Fitting a nanobody to a helical face of a sugar transporter subunit

A helical surface that mixes greasy and charged side chains poses an awkward chemical problem. A binder has to cover the hydrocarbon without stranding nearby charges or hydrogen-bonding groups away from water. Here the target was PTS lactose/cellobiose transporter subunit IIA from Lentilactobacillus, where Ile, Glu, Gln and Lys side chains lay close together, and the binder was a nanobody. All structures and outcomes here were predicted by computer, and none was measured in an experiment.

Target sequence: MDEEQITQVSMMMLTKSGNAKRELNQALDELSGDVIDGEQVIIHIQRAHELIIEAHKLQNTVIKNEPNVNYSMLLTHAQDTLMNVETIEFITKKLAKIEIHD

Starting nanobody: QVQLQESGGGLVQAGGSLRLSCAASGGNSVFGLMAWFRQAPGKAREFAAGISRVGGRTDYEDSVKGRFTISRDNAKNTMYLQMNSLKPEDTAVYYCAAALFLEGDDQNPLSQYEYWGKGTQVTVSS

In silico complex, binder last:
């Protein structure tokens, strides 16, 4: 995979991760409201989850290459952003289970 | 408490059809993932079909692809399994299962399902 392809994958990963974070923020906004719409919380978290899966598939296209993949600051940033969004997803799911349970 | 209740099981001849239903009731019954598992006599409980709430993404165990169709009605919190061209090998107790969220991209792992029905017997005679 050449440098231009790595840049394209990195930008696509950042876009997917950014959109997932937006969905998670909307779920968290719903959870902080006076009346919680549990269906909307589930929908936002599920949308974020699908975007995170898509970002991982993009990351895997790079990782399948040899261990000698050239260093890229943009790819590193994209990977860090994805991991941060996964952490936000984990926490958001935990909060949702606390607030939505009977 | 959340409860899942299966219906539609029974005895049918090979080549026949059955439609299973799973209705969710009680508590907060909104689920991001629902699935059917089945357990044949002497065997482990196995994934048969699953469906996600967002995107409606379906997945099927290989031996049922093309014969079984999973669907859900989100307004009624009800999931269906249309089983056509039934074979004696399909004889099993069929369990409805649900989870708040899909973990990863694989619907198959039994451990992600938080809620389970009591099961309904499907018997396919030769």
């Amino acid at each position: 995979m050449d440098e231009e392809q790595i840049t394209q994958v990195s930008m696509m990963m950042l876009t997917k991760s950014g959109n997932a974070k937006r969905e998670l923020n909307q779920a968290l906004d719903e959870l902080s409201g006076d009346v919680i719409d549990g269906e909307q919380v589930i929908i936002h978290i599920q949308r974020a989850h699908e975007l995170i899966i898509e970002a991982h598939k993009l990351q895997n296209t790079v990782i399948k290459n040899e261990p000698n993949v050239n260093y890229s600051m943009l790819l590193t940033h994209a990977q860090d952003t994805l991991m941060n969004v996964e952490t936000i997803e984990f926490i958001t799911k935990k909060l949702a289970k606390i607030e939505i349970h009977d | 408490q959340v409860q899942l209740q299966e219906s539609g099981g029974g005895l049918v001849q090979a080549g026949g059809s059955l439609r299973l239903s799973c209705a969710a009731s009680g508590g907060n019954s909104v689920f991001g993932l629902m699935a059917w598992f089945r357990q044949a006599p002497g065997k482990a409980r196995e994934f048969a079909a699953g469906i996600s709430r967002v995107g409606g993404r379906t997945d099927y165990e290989d031996s049922v692809k093309g014969r079984f169709t999973i669907s859900r009605d989100n307004a009624k919190n009800t999931m269906y399994l249309q089983m056509n061209s039934l074979k004696p090998e399909d004889t099993a107790v069929y369990y409805c299962a649900a989870a708040l969220f899909l973990e990863g991209d694989d619907q198959n792992p039994l451990s992600q399902y938080e809620y389970w029905g009591k099961g309904t017997q499907v018997t396919v005679s030769s």

Numbering ran sequentially along each chain, without an antibody scheme. The nanobody's CDR1 and CDR2 loops initially met target Glu39, Ile42, Ile43, Gln46 and Ile100, while CDR3 stretched from target Ile53 to Lys97. Every swap was made in the nanobody, and each mutant was compared with the parent, meaning the best design up to that point.

With isoleucine in place of Gln107 in CDR3, predicted affinity rose. Neither side chain held a steady contact with the target, although binder Tyr115 gained a hydrogen bond to target His101. Any benefit was presumably indirect, perhaps through the shape of the loop. This mutant became the parent.

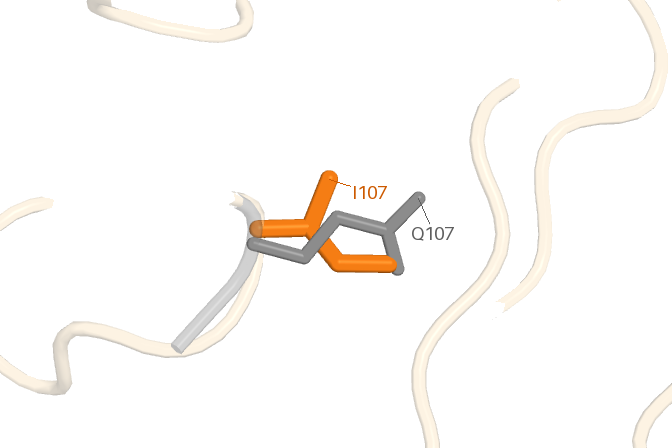
Isoleucine (orange) in place of Gln107 (gray), with no target residue, blue in these close-ups, near enough to be drawn. Only one of the repeated predictions is pictured each time, with dashes for its possible hydrogen bonds; the description keeps to bonds found in a majority of the models.

For modelled binding, proline in place of Gly32 in CDR1 with leucine in place of Arg53 in CDR2 was harmful. The glycine backbone had hydrogen-bonded to target Gln46, and the arginine had formed a salt bridge with target Glu39. The mutant could not be placed reliably. Proline stiffens a backbone and lacks an amide hydrogen, which may have mattered, but the two swaps were not separated.

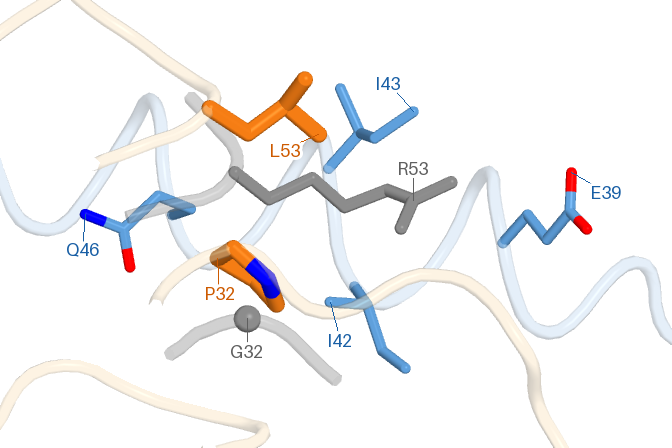
Proline in place of Gly32 and leucine in place of Arg53, with target Glu39, Ile42, Ile43 and Gln46.

The mutant with tyrosine in place of Phe101 and tryptophan in place of Tyr115, both in CDR3, had lower predicted affinity than the parent. Phe101 had nestled among target Ile42, Ile45, Lys93, Ala96 and Lys97, and Tyr115 had hydrogen-bonded to target His101. No trustworthy arrangement emerged, so a hydroxyl intruding on a greasy patch was only one possible explanation.

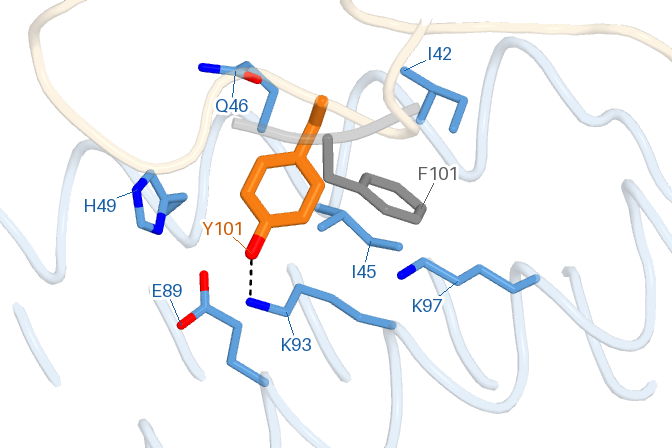
Tyrosine in place of Phe101, near target Ile42, Ile45, Lys93 and Lys97.

In our computational screen, alanine in place of Gly32 with leucine in place of Ser52 in CDR2 was predicted to strengthen binding. Ala32 gave up the glycine's hydrogen bond and only grazed target Ile42 and Gln46. Leu52 brushed Gln46, as the serine had, and also target Glu50. Elsewhere, the backbone of binder Val54 gained a hydrogen bond to Gln46, and binder Asp105 formed a salt bridge with target Lys57. The pair may have settled the loops into a better position, and both swaps were kept.

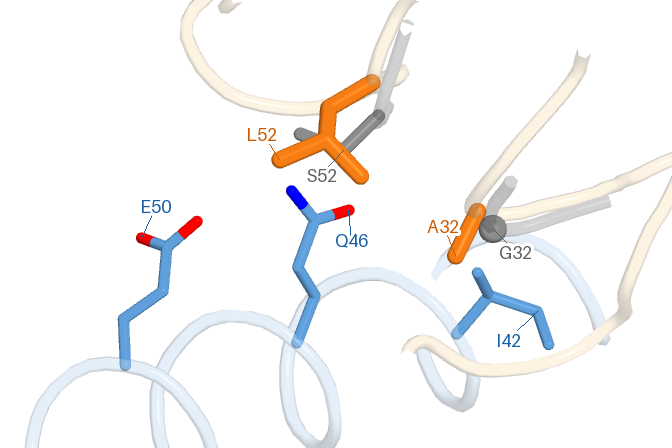
Alanine in place of Gly32 and leucine in place of Ser52, with target Ile42, Gln46 and Glu50.

Carrying isoleucine in place of Phe101, the nanobody was expected to bind worse than the parent. Isoleucine still touched target Ile45, Lys93 and Lys97 but missed Ile42. Despite some new contacts nearby, the salt bridge to target Lys57 and a backbone hydrogen bond from binder Leu102 to target His49 disappeared. A flat ring probably filled the space between the isoleucines and the hydrocarbon stems of the lysines better than a short, branched chain.

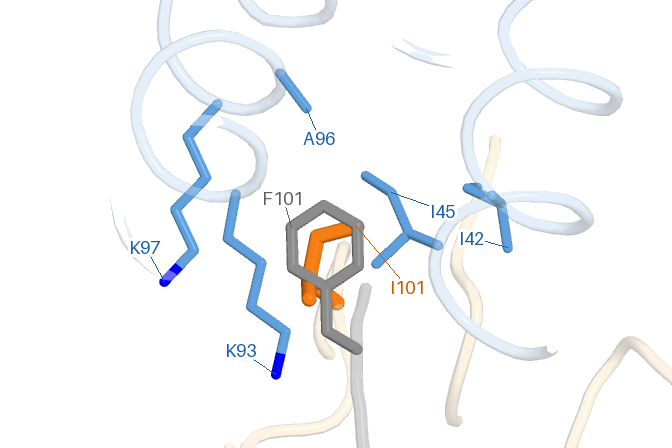
Isoleucine in place of Phe101, among target Ile42, Ile45, Lys93, Ala96 and Lys97.

Isoleucine in place of Val54 in CDR2, with alanine in place of Leu102 in CDR3, pushed predicted binding downward. Ile54 still lay against target Ile43 and Gln46 but lacked the backbone hydrogen bond to Gln46. Ala102 kept a backbone bond to target Lys93 while losing both the packing and the hydrogen bond at target His49. Either loss could have been responsible.

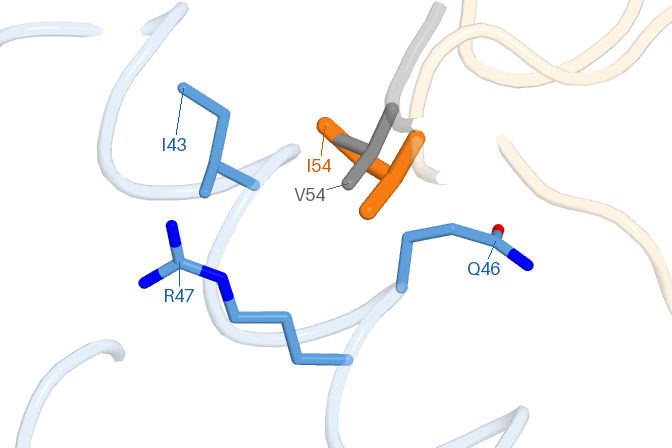
Isoleucine in place of Val54, beside target Ile43, Gln46 and Arg47.

When the nanobody carried serine in place of Val54 and histidine in place of Glu114 in CDR3, computed affinity fell sharply. The small, polar serine left target Ile43 and Gln46 and merely skimmed Glu50. Histidine offered no substitute for the glutamate's salt bridge with target Lys97. Giving up hydrophobic cover and a charge pair together plausibly explained the drop.

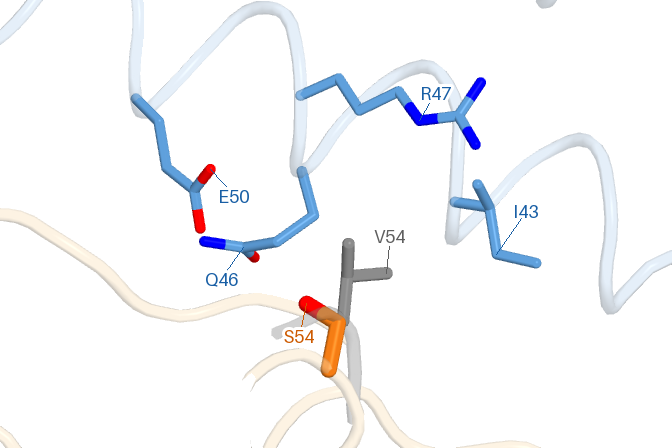
Serine in place of Val54, with target Ile43, Gln46, Arg47 and Glu50.

For predicted binding, leucine in place of Arg53 with tyrosine in place of Leu100 in CDR3 was beneficial. Position 53 traded its salt bridge with target Glu39 for hydrophobic contact with target Ile43. Tyr100 rested on target Ile42, without the old leucine's reach to Lys97. Binder Phe101 let go of Ile42, while binder Leu102 gained packing against target Gln46 and lost its hydrogen bond to His49. An exposed salt bridge competes with water, so covering an isoleucine may have been worth more. Both swaps entered the parent, which suggested that Leu53 had not been the main trouble beside Pro32.

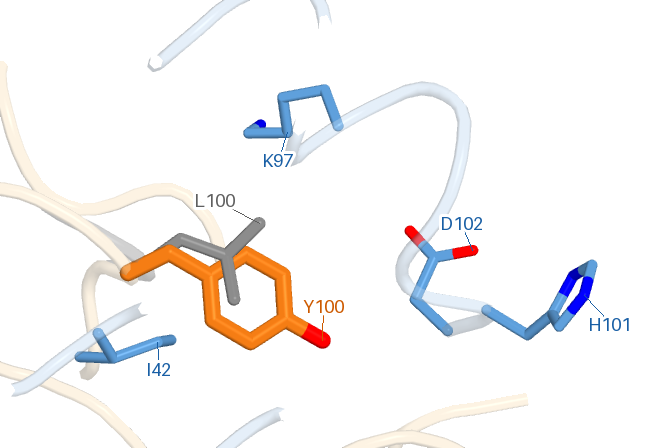
Tyrosine in place of Leu100, near target Ile42, Lys97, His101 and Asp102.

The mutant with leucine in place of Ala32 and arginine in place of Tyr100 had far lower modelled affinity. Locally, both gained contacts: Leu32 added target Ile42 to Gln46, and Arg100 kept Ile42, reached target Lys97 and hydrogen-bonded to the backbone of target Ile100. However, binder Leu53 came off target Ile43 and binder Val54 came off Gln46. Extra bulk may have pried CDR2 away.

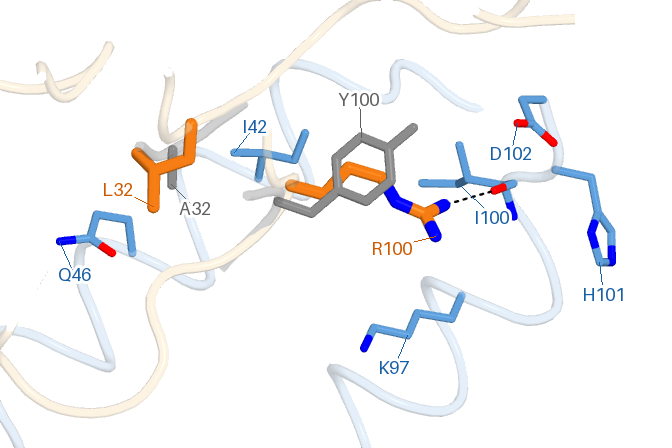
Leucine in place of Ala32 and arginine in place of Tyr100, with target Ile42, Gln46, Lys97 and Ile100.

Leucine in place of Ser29 in CDR1, with tyrosine in place of Gly55 in CDR2, was predicted to weaken binding. Neither original residue had steadily touched the target. Leu29 now met target Gly38, Ala96 and Ile100, Tyr55 grazed target Arg47, and binder Phe101 exchanged Ala96 for Ile42. These contacts did not explain the decline.

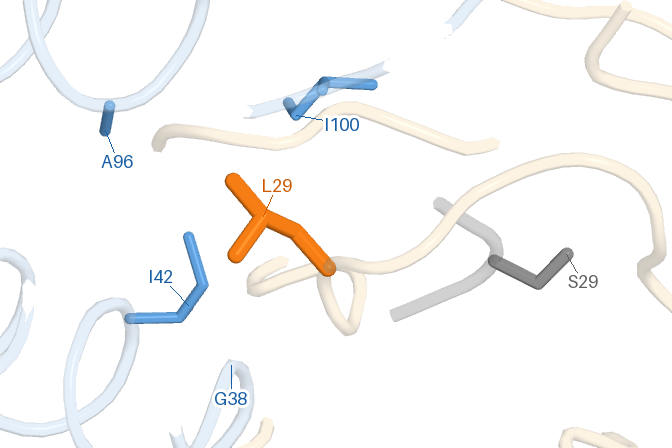
Leucine in place of Ser29, with the old binder laid onto the new pose, near target Gly38, Ile42, Ala96 and Ile100.

Carrying histidine in place of Gly27 and lysine in place of Ala32, both in CDR1, the nanobody was expected to bind far worse. Gly27 had made no lasting contact, whereas Ala32 sat against target Gln46. The mutant's position on the target was uncertain, but a long, charged chain may have been hard to accommodate where a methyl group had fitted.

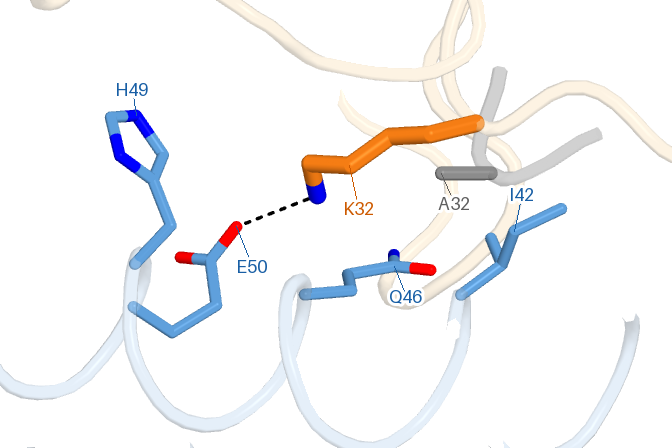
Lysine in place of Ala32, with target Ile42, Gln46, His49 and Glu50.

Methionine in place of Leu53 pushed computed binding steeply downward. The side chain moved from target Ile43 to Ile42, binder Val54 lost its hydrogen bond to target Gln46, and binder Asn28 left target Ile100. Both residues are hydrophobic, so shape seemed to matter: branched leucine apparently held a position that flexible methionine did not.

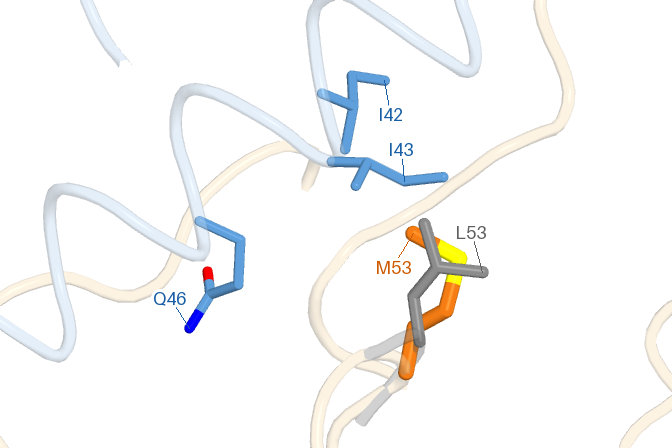
Methionine in place of Leu53, beside target Ile42, Ile43 and Gln46.

With phenylalanine in place of Leu102, predicted affinity dropped a long way. The ring stayed against target His49, but the residue's backbone hydrogen bond switched from target Lys93 to Gln46. Binder Val54 lost its own bond to Gln46, and binder Asp105 parted from target Lys57. The larger side chain probably shifted CDR3 and disturbed its neighbors.

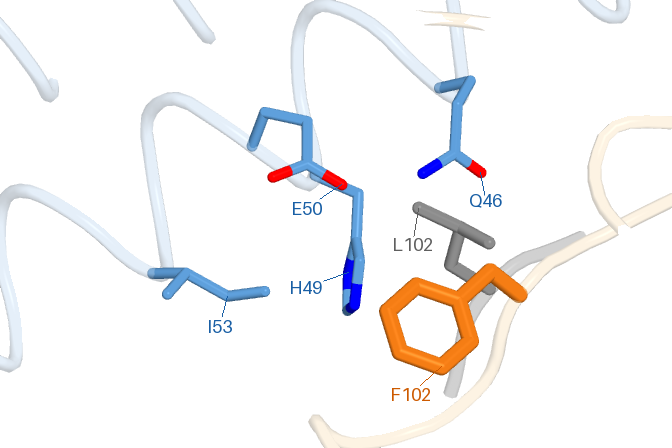
Phenylalanine in place of Leu102, near target Gln46, His49, Glu50 and Ile53.

For modelled binding, leucine in place of Gly27 with arginine in place of Tyr115 was detrimental. Neither position held a steady target contact in this parent or in the mutant. Even so, binder Leu53 slipped off target Ile43, and the bond between binder Val54 and target Gln46 vanished. The contacts offered no direct cause for these distant changes.

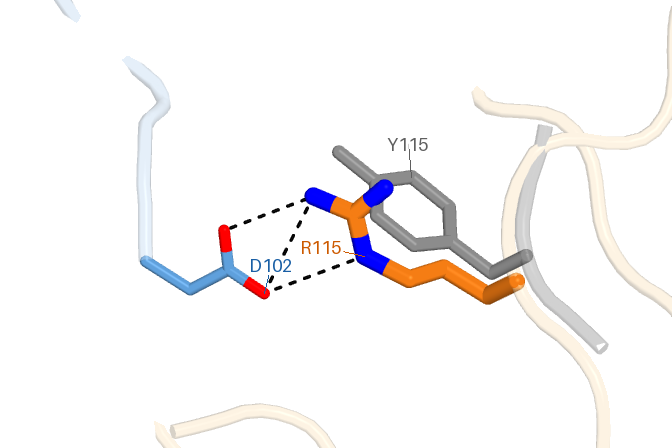
Arginine in place of Tyr115, with target Asp102.

The mutant with phenylalanine in place of Ala32 had much lower predicted affinity than the parent. The ring reached target Ile42 as well as Gln46, but binder Leu53 lost target Ile43, and binder Leu102 no longer lay against target Gln46 or His49. This lone swap suggested that bulk at position 32 acted as a wedge, consistent with the leucine and lysine mutants.

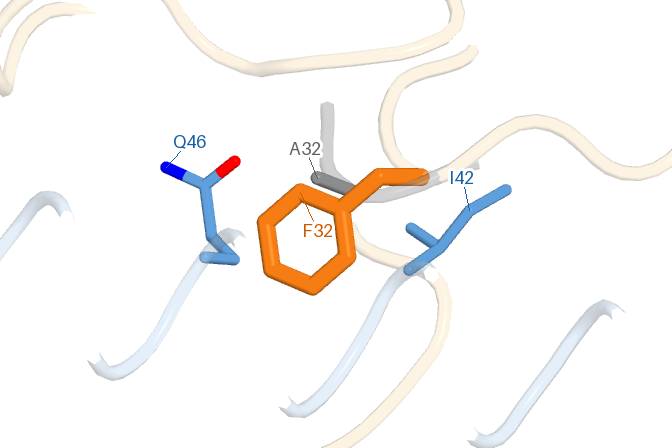
Phenylalanine in place of Ala32, beside target Ile42 and Gln46.

In our screen, lysine in place of Ala32 with glutamine in place of Glu114 was predicted to weaken binding greatly. The swaps removed the methyl group next to target Gln46 and the negative charge paired with target Lys97. No dependable pose was found, and crowding could not be told apart from the loss of charge.

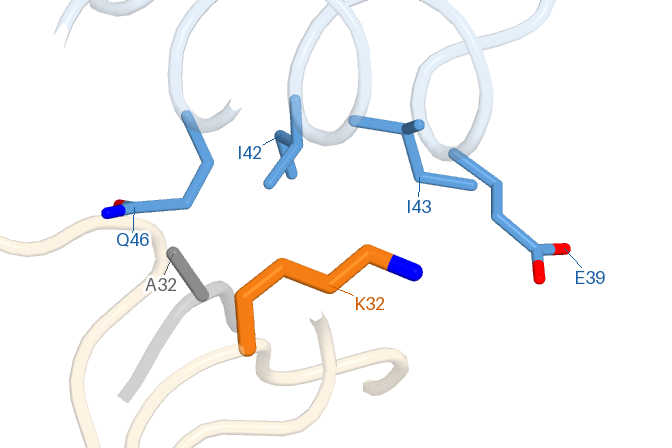
Lysine in place of Ala32, with target Glu39, Ile42, Ile43 and Gln46.

Carrying phenylalanine in place of Tyr100 and tyrosine in place of Phe101, the nanobody was expected to bind much worse. In effect, a hydroxyl had moved one residue along. Phe100 left target Ile42 for target His101. Tyr101 gained Ile42 and kept target Ile45 and Lys93, but lost Ala96 and Lys97. The salt bridge from binder Glu103 to Lys93 broke, as did the Val54 bond to target Gln46. As the earlier Tyr101 mutant had hinted, this patch may have had little tolerance for a polar tip.

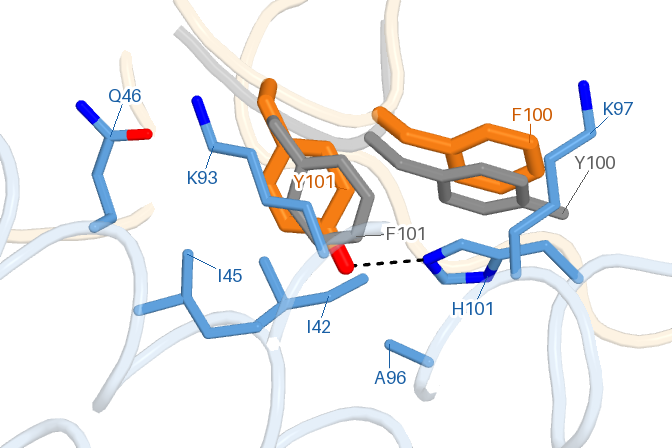
Phenylalanine in place of Tyr100 and tyrosine in place of Phe101, with target Ile42, Ile45, Lys93, Lys97 and His101.

Leucine in place of both Tyr100 and Phe101 pushed predicted binding downward. Leu100 touched target Ile42 and Lys97, while Leu101 kept target Ile45, Lys93 and Lys97 but fell short of Ala96. Binder Arg57 gained a salt bridge with target Glu50, yet binder Val54 lost its hydrogen bond to target Gln46 and binder Leu102 its packing there. The smaller side chains probably supported the interface less well than the rings.

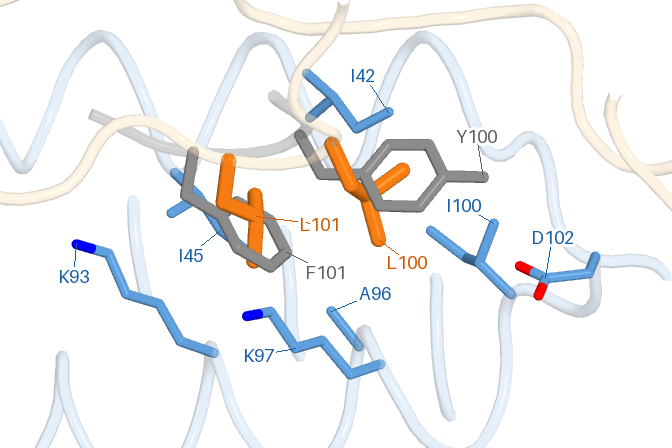
Leucine in place of Tyr100 and Phe101, among target Ile42, Ile45, Lys93, Ala96 and Lys97.

The best design overall was the mutant that added Leu53 and Tyr100 to the earlier Ile107, Ala32 and Leu52. It was predicted to bind far better than the starting nanobody, with a confidently modelled interface.

Final nanobody: QVQLQESGGGLVQAGGSLRLSCAASGGNSVFALMAWFRQAPGKAREFAAGILLVGGRTDYEDSVKGRFTISRDNAKNTMYLQMNSLKPEDTAVYYCAAAYFLEGDDINPLSQYEYWGKGTQVTVSS

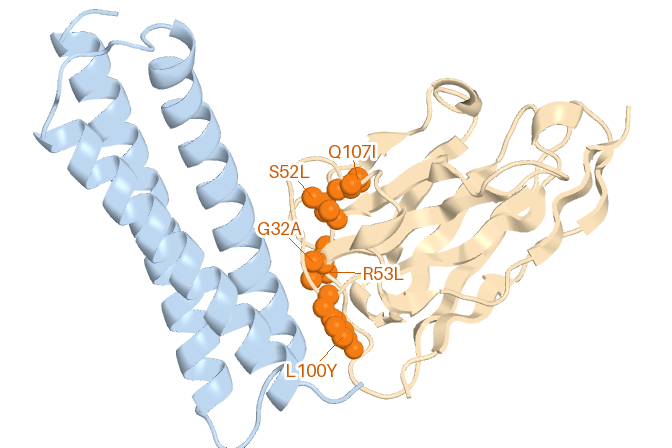
The whole final complex, with the target pale blue, the nanobody pale orange and the side chains that differ from the start as orange spheres.

The predictions favored closely fitted hydrophobic side chains at this site. Binder Phe101 suited the patch formed by target Ile45, Ala96 and the stems of Lys93 and Lys97, with Tyr100 covering target Ile42 and binder Leu53 and Val54 covering target Ile43. Target Gln46 was best surrounded by a small Ala32, a medium-sized Leu102 and a backbone hydrogen bond from Val54, a bond that many weaker mutants lost. The favored design also kept backbone bonds from binder Leu102 to target Lys93 and from binder Gly104 to target His49. Its acidic Glu103, Asp105 and Glu114 paired with target Lys93, Lys57 and Lys97 respectively, although only Glu114 was varied, and never alone.

The predictions argued against bulk at binder position 32, methionine at 53, a ring at 102 and any of the replacements tried for Phe101. Mutants with serine at 54 or no negative charge at 114 also fared poorly, though always with another swap present. Above all, the models favored keeping all three loops seated together over adding contacts at any one position.